Interviewer: The target is the bacterial ethyl tert-butyl ether degradation protein EthD: MPKLIVLYPQPANVATFEQRYRSEHAPMVVQKVPGLKKFLAAQVLGTPAGAAPYQRVAELYFDSMESLQAAMTSEGGKATVAHAMEISTGGPPIVLIAEDDKAV

The starting design is an 84-residue minibinder: QNKLKKRLRKYARRLIKKLSKEYGVDSELAEEVIEIIDELIDEMDSDGFSEATAMFMLQLAIAILIIYLAKKKKKKKKKKKKKK

Predicted starting complex, target first:
Amino acid sequence: MPKLIVLYPQPANVATFEQRYRSEHAPMVVQKVPGLKKFLAAQVLGTPAGAAPYQRVAELYFDSMESLQAAMTSEGGKATVAHAMEISTGGPPIVLIAEDDKAV
Amino acid sequence: QNKLKKRLRKYARRLIKKLSKEYGVDSELAEEVIEIIDELIDEMDSDGFSEATAMFMLQLAIAILIIYLAKKKKKKKKKKKKKK
């Protein structure tokens, strides 16, 4: 399954970012991203070397690259991307386009 | 408005060229990407997004499309001149 991995740089204010992420952004992803098959979101707790450069990581799964493309250009997808930019006060989110191994 | 669209098209073409080279997408497929992205730019112009948000959307859409094309039936061809 193809997926988007979204990394949010450390925000200017963690509490504000977390409040908006949980109350506004995560519900928006679920409600507005068409064709979304699975949504995982996690707070980053740290690294073995100390604090991480990211506050949150999210994974958005789709059935195909075509579905992923359609989702991200849809009205709901554009609204969700715009909201991610708005709340990510540490800079634009980092996006990785990835694919899970078929059988591990 | 017309200036924003012109800047977005310039940015998109530069990014498409960069990513096509990086992922091994030939110029014919890159032209298809340009056409698709030009339509997206026209849509965003009417949606009223900030330039920063529009550029981020373009980065995402371009990367997804180019990576898809790079994975889809990449032919193992020796580089041949297509111009004569």
């Amino acid at each position: 399954m193809p997926k988007l991995i979204v990394l949010y740089p450390q925000p200017a204010n963690v509490a504000t970012f977390e409040q908006r992420y949980r109350s506004e952004h995560a519900p928006m992803v679920v409600q507005k991203v068409p064709g979304l098959k699975k949504f995982l979101a996690a707070q980053v707790l740290g690294t073995p070397a100390g604090a991480a450069p990211y506050q949150r990581v999210a994974e958005l799964y789709f059935d195909s690259m075509e579905s992923l493309q359609a989702a991200m250009t849809s009205e709901g997808g554009k609204a969700t991307v715009a909201h991610a930019m708005e709340i990510s006060t540490g800079g634009p989110p980092i996006v990785l386009i990835a694919e899970d191994d078929k059988a591990v | 408005q017309n200036k924003l669209k012109k800047r977005l098209r310039k940015y998109a073409r530069r990014l498409i060229k960069k990513l096509s080279k990086e992922y091994g997408v030939d110029s014919e497929l890159a032209e298809e990407v340009i056409e698709i992205i030009d339509e997206l730019i026209d849509e965003m112009d009417s949606d009223g997004f900030s330039e920063a948000t529009a550029m981020f959307m373009l980065q995402l859409a371009i990367a997804i499309l180019i990576i898809y094309l790079a994975k889809k039936k990449k032919k193992k061809k020796k580089k041949k001149k297509k111009k004569k």

Where do they meet?

Designer: The structures and binding effects here all come from computation, and none is measured. The site is a largely hydrophobic patch of the target, including Met72, Val81 and Met85 on helices, Pro92 and Pro93 on a loop, and Val95 and Ile97 on a strand. The binder lays its third helix across it, while acidic residues on its second helix pair with target Lys78.

Interviewer: Mutations are made on the binder, and each variant is compared with the working design, the best so far. What does Met57→Ile do, in the third helix?

Designer: Predicted affinity falls sharply. Methionine lies against target Lys78, Val81 and Ala82, but with isoleucine the complex cannot be modelled reliably. A shorter side chain that branches near the backbone may lack the reach or shape for this spot.

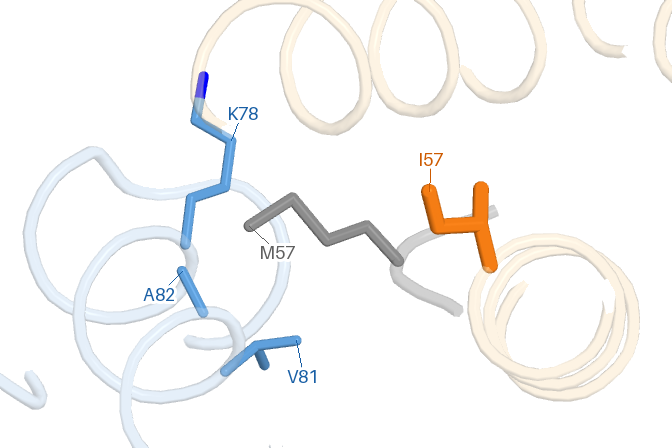
Met57→Ile beside target Lys78, Val81 and Ala82, with the old side chain gray, the new one orange and target residues blue. Dashes in these pictures mark polar contacts in a single prediction; the text goes by what most predictions agree on, which may be fewer bonds.

Interviewer: And Ile67→Asp, farther along that helix?

Designer: It ranks far lower. Isoleucine covers target Ile97, whereas aspartate leaves no trustworthy binding arrangement. The likely cost is stripping water from a charge and placing it against a nonpolar strand residue.

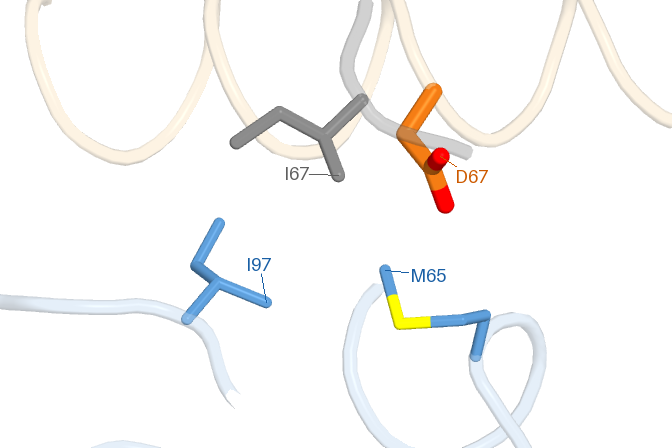
Ile67→Asp with target Met65 and Ile97.

Interviewer: What about Phe56→Val?

Designer: Predicted affinity drops steeply. The ring spans target Val81, Met85, Pro92, Pro93 and Val95. Valine keeps only Met85, and binder Met57 loses target Ala82. Being hydrophobic is apparently insufficient without the size to cover this patch.

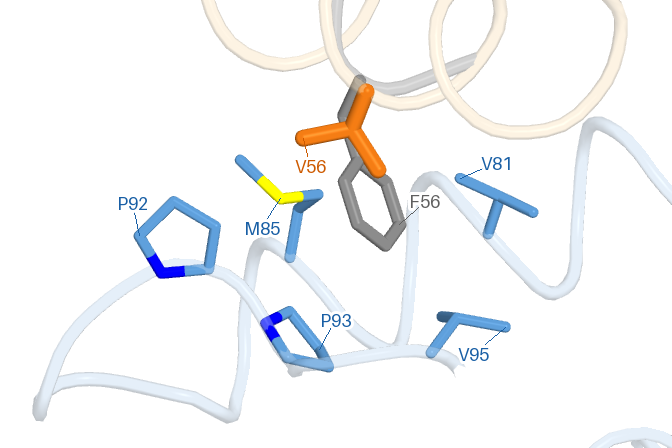
Phe56→Val among target Val81, Met85, Pro92, Pro93 and Val95.

Interviewer: How does Phe56→Ala fare?

Designer: It ranks far lower too, and its placement on the target is uncertain. A lone methyl group presumably leaves most of the ring's space empty.

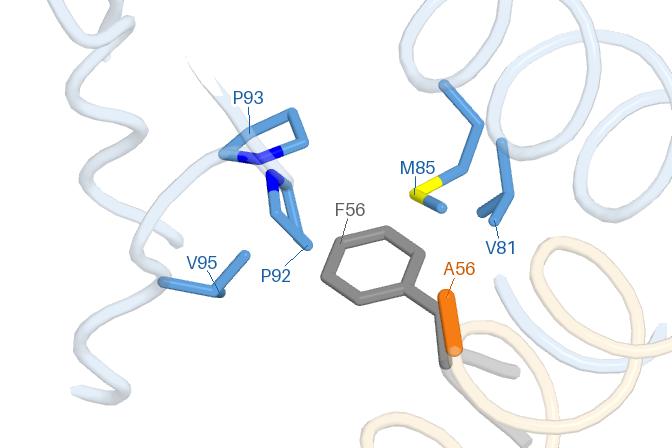
Phe56→Ala with target Val81, Met85, Pro92, Pro93 and Val95.

Interviewer: What happens with Ala63→Glu?

Designer: There is a large fall in predicted affinity. Alanine only grazes target Ile97, and glutamate yields no dependable model of the complex. A lightly touching position can still be restrictive, perhaps because a longer, charged side chain would run into the hydrophobic strand.

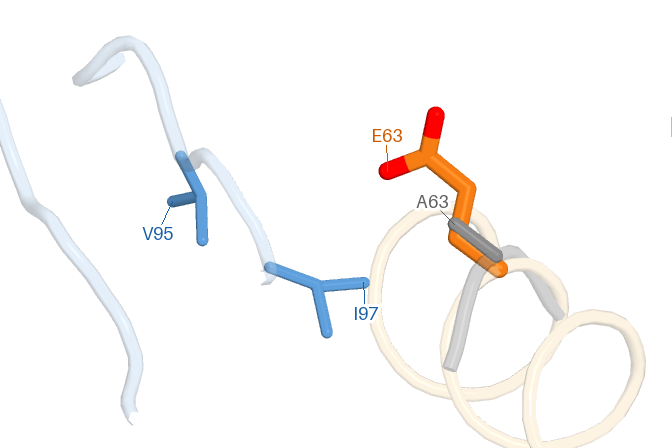
Ala63→Glu near target Val95 and Ile97.

Interviewer: And Phe56→Pro?

Designer: That variant ranks far lower, with no convincing bound structure. Proline removes the aromatic surface and lacks the backbone hydrogen that a helix uses for hydrogen bonding. Either could contribute.

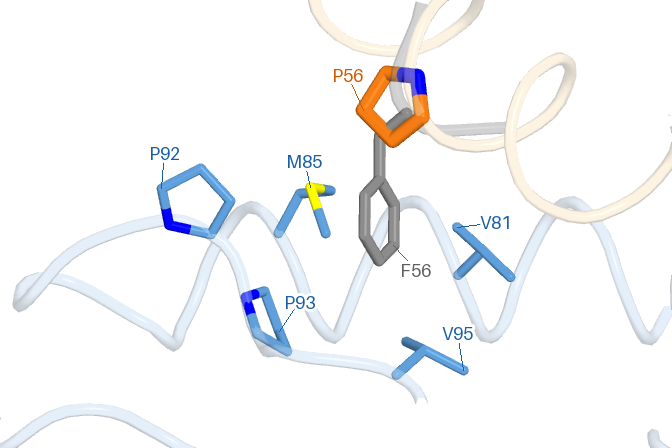
Phe56→Pro facing target Val81, Met85, Pro92, Pro93 and Val95.

Interviewer: What of Phe56→Asp?

Designer: Predicted affinity falls a long way, and the binder's position is again unresolved. The target residues around the ring are nonpolar, so a short acid would probably neither cover them nor find a partner for its charge.

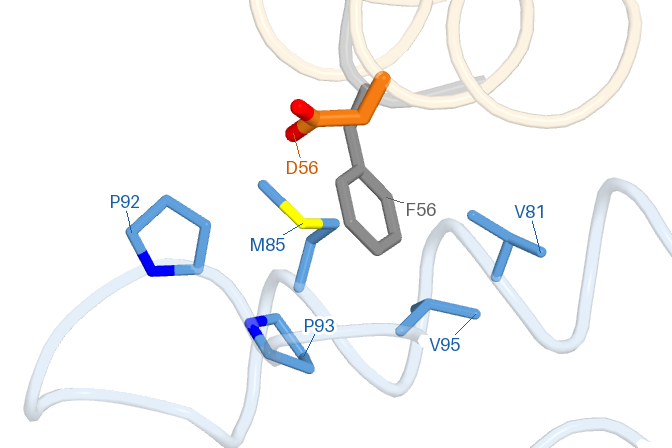
Phe56→Asp amid target Val81, Met85, Pro92, Pro93 and Val95.

Interviewer: One helical turn along, what does Leu60→Met do?

Designer: The ranking holds about level. Leucine touches target Met72 and Val95, and methionine keeps both while adding Val81. A flexible hydrophobic chain of similar volume seems to fit, but the extra contact brings no clear gain. The starting sequence remains the working design.

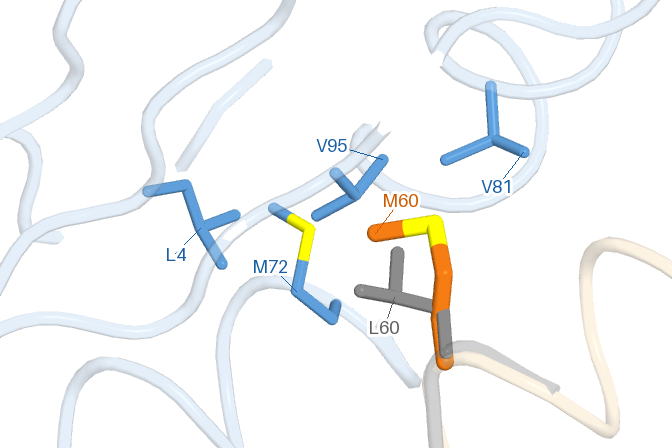
Leu60→Met with target Leu4, Met72, Val81 and Val95.

Interviewer: And next door, Ala61→Val?

Designer: Predicted affinity rises greatly. Alanine only brushes target Thr73, whereas valine sits firmly against it. The added methyl groups plausibly fill a gap, outweighing the contact that binder Met57 loses with target Ala82. This variant becomes the working design.

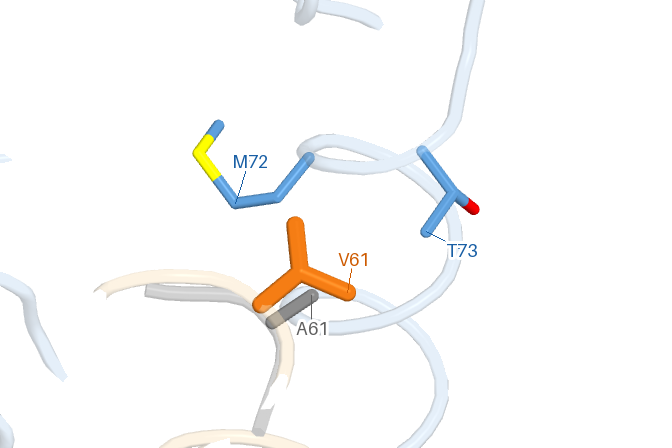
Ala61→Val beside target Met72 and Thr73.

Interviewer: With Val61 in place, how does Phe56→Tyr compare?

Designer: Predicted affinity is essentially unchanged. Tyrosine retains target Val81, Met85, Pro92 and Pro93, loses Val95, and hydrogen-bonds to the Pro93 backbone. The shared aromatic ring seems to do the main work, with the new bond perhaps offsetting the lost contact. Phe56 stays.

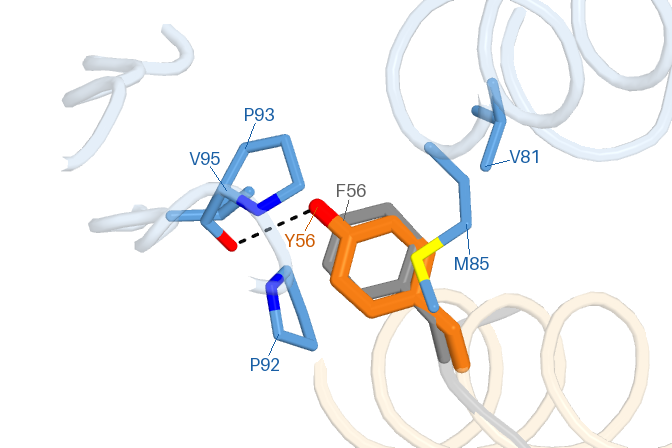
Phe56→Tyr among target Val81, Met85, Pro92, Pro93 and Val95.

Interviewer: What about Glu43→Ser, on the second helix?

Designer: It ranks about the same. Glutamate forms a salt bridge with target Lys78 but also lies near the like-charged target Glu75. Serine hydrogen-bonds to Lys78 instead, so giving up both an attraction and a repulsion may even out. Glu43 is kept.

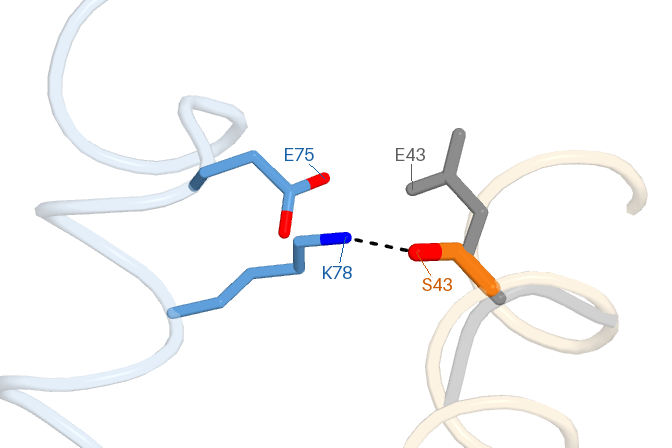
Glu43→Ser near target Glu75 and Lys78.

Interviewer: And Met57→Glu?

Designer: Predicted affinity falls heavily. Methionine rests against target Lys78 and Val81, while glutamate hardly reaches either. Binder Glu43 also loses its salt bridge to Lys78, although it and binder Asp47 escape their closeness to target Glu75. Despite the nearby lysine, this position appears to need nonpolar surface more than an opposite charge.

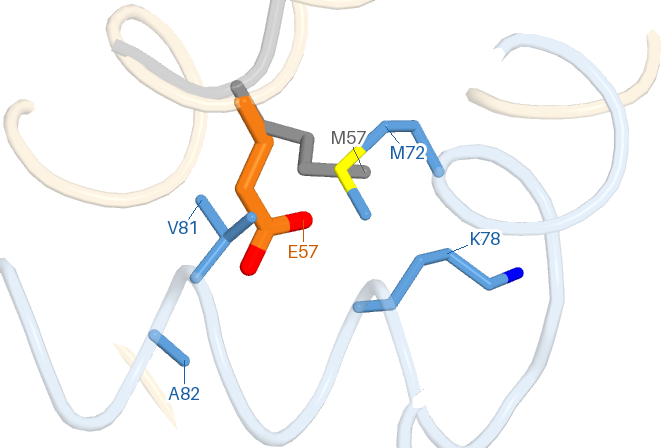
Met57→Glu with target Met72, Lys78, Val81 and Ala82.

Interviewer: How does Leu60→Phe turn out?

Designer: It ranks far lower. In the working design, leucine meets target Val81 and Val95. Phenylalanine adds Leu4 and Met72, and binder Tyr68 gains target Gln69, but target Lys78 loses its salt bridge with binder Asp47 and its contact with binder Phe49. The rigid ring may be too bulky here, shifting the binder at the expense of contacts elsewhere.

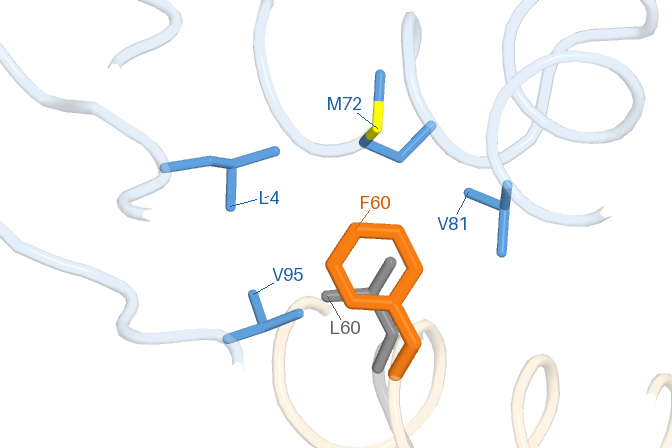
Leu60→Phe among target Leu4, Met72, Val81 and Val95.

Interviewer: What does Ile64→Met do?

Designer: Predicted affinity falls. Isoleucine nestles among target Leu68, Gln69, Met72 and Ile97. Methionine gives up Gln69, and binder Phe56 slips away from target Pro92. The compact, branched shape probably seats the helix better than a flexible chain does.

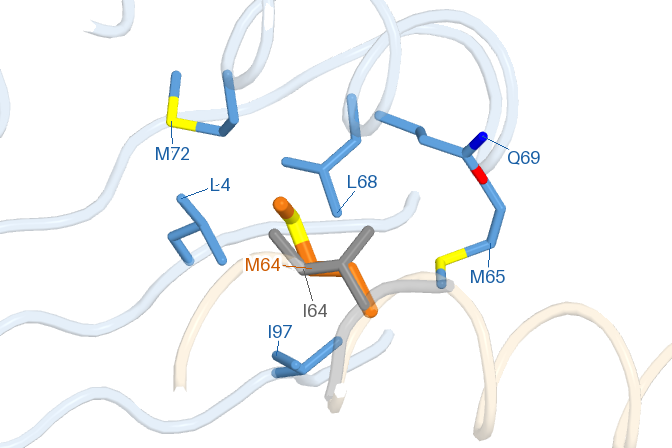
Ile64→Met with target Leu4, Met65, Leu68, Gln69, Met72 and Ile97.

Interviewer: And Met57→Tyr?

Designer: This one ranks higher. Tyrosine preserves methionine's contacts with target Lys78 and Val81 and adds a hydrogen bond to the backbone of target Met72. Binder Asp47 also settles against Lys78, and binder Tyr68 against target Gln69. The ring likely supplies the reach and nonpolar surface that isoleucine and glutamate fail to combine, with its hydroxyl as an added anchor. Tyr57 joins Val61 in the working design.

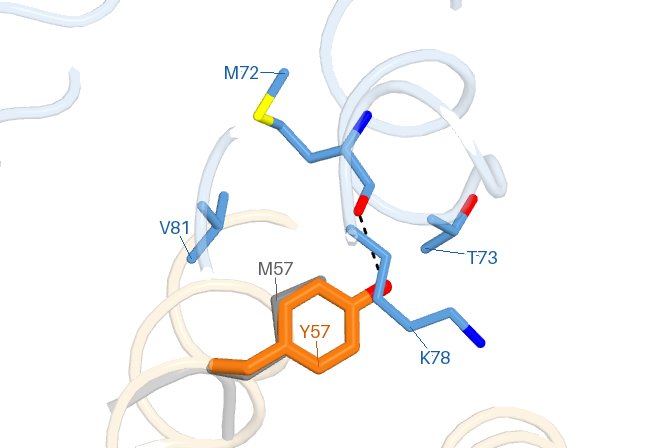
Met57→Tyr beside target Met72, Thr73, Lys78 and Val81.

Interviewer: On that background, what about Glu43→Asp?

Designer: Predicted affinity hardly moves. By now glutamate has no salt bridge and merely sits near target Glu75, while the shorter aspartate makes no lasting contact with the target. Together with the serine result, that suggests a peripheral position. Glu43 remains.

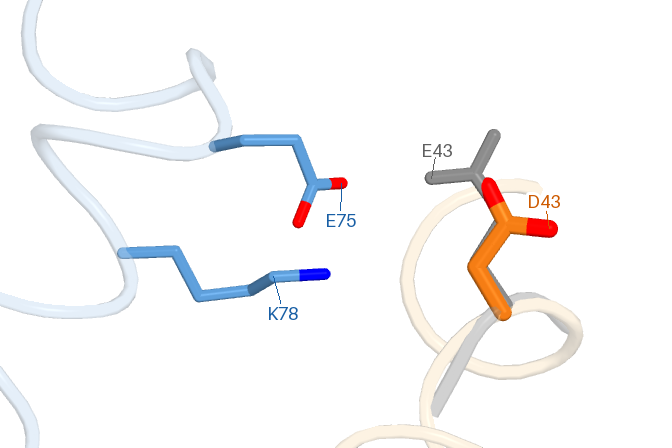
Glu43→Asp near target Glu75 and Lys78.

Interviewer: How about Phe49→Met, in the loop before the third helix?

Designer: The two rank about equally. Phenylalanine touches target Lys78 and Ala82, and methionine holds only Lys78. That loop contact with Ala82 looks dispensable, so a ring seems less important here than at position 56. The working design keeps Phe49.

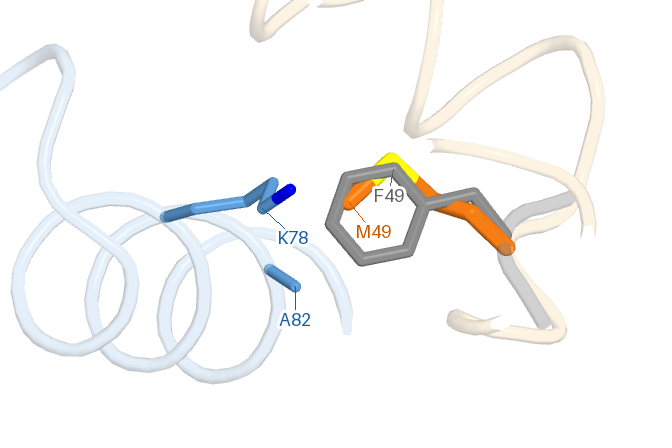
Phe49→Met with target Lys78 and Ala82.

Interviewer: And Lys71→Gln?

Designer: There is little change in predicted affinity, so Lys71 stays. Lysine lies along target Met65 and forms a salt bridge with target Glu99, whereas glutamine only skims them. Ion pairs at an interface's edge often contribute little because water competes for the charges, which may apply here.

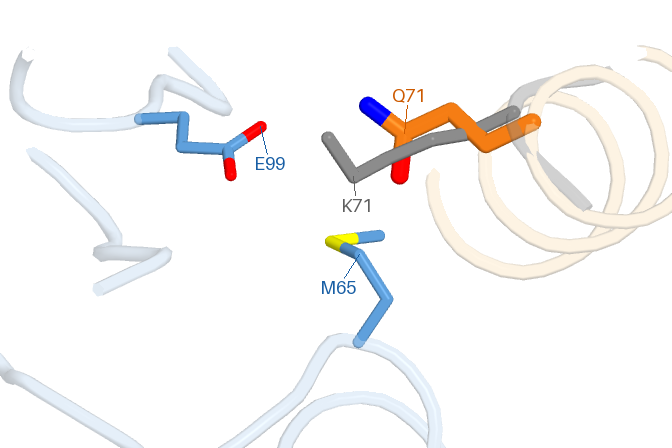
Lys71→Gln beside target Met65 and Glu99.

Interviewer: What does Phe56→Leu do?

Designer: It ranks lower. Leucine keeps target Val81, Met85 and Pro93 but misses Pro92 and Val95. Binder Leu60 trades target Val81 for Met72, and binder Tyr68 loses target Gln69. Leucine seems to cover part of the patch, but less well than an aromatic ring.

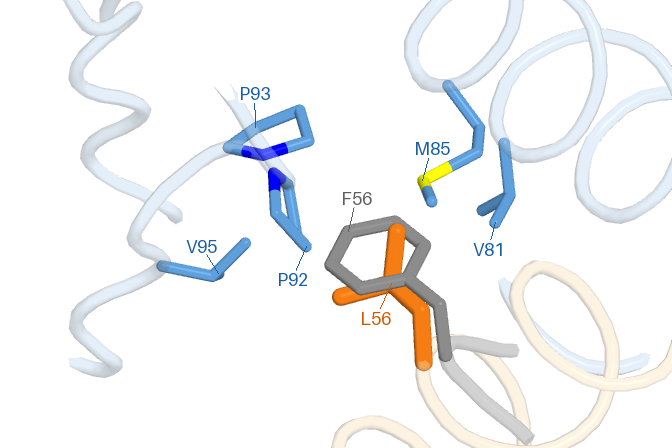
Phe56→Leu among target Val81, Met85, Pro92, Pro93 and Val95.

Interviewer: Which design is best overall?

Designer: The one carrying Met57→Tyr + Ala61→Val. It ranks far higher than the start, and its interface is predicted with confidence. Its sequence is: QNKLKKRLRKYARRLIKKLSKEYGVDSELAEEVIEIIDELIDEMDSDGFSEATAMFYLQLVIAILIIYLAKKKKKKKKKKKKKK

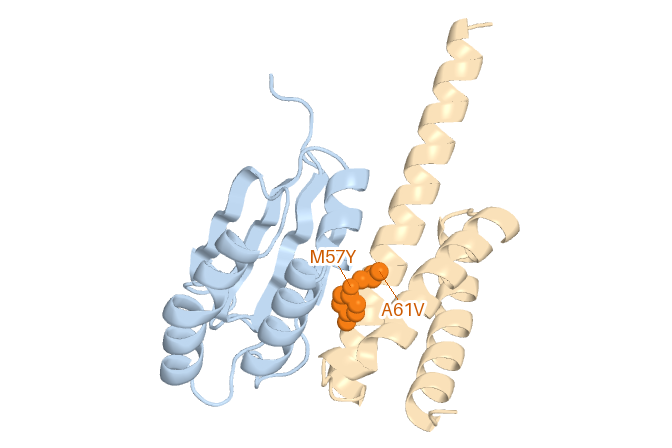
The whole final complex, with the target pale blue, the binder pale orange, and the Met57→Tyr + Ala61→Val side chains as orange spheres.

Interviewer: So what does this target want from a binder?

Designer: The predictions favor a closely fitted hydrophobic face on the binder's third helix. Position 56 needs an aromatic ring, phenylalanine or tyrosine, over target Val81, Met85, Pro92 and Pro93. Position 57 does best with tyrosine, lying against target Lys78 and Val81 and bonding to the Met72 backbone. Valine at 61 fills the space by target Thr73. Leucine or methionine suits 60, while isoleucine at 64 and 67 and alanine at 63 are worth keeping near target Ile97. The outlying positions 43, 49 and 71 tolerate the substitutions tried.

The predictions disfavor acids at 56, 57, 63 and 67, smaller side chains or proline at 56, isoleucine at 57, phenylalanine at 60 and methionine at 64. Added bulk appears to help only where the target leaves room for it.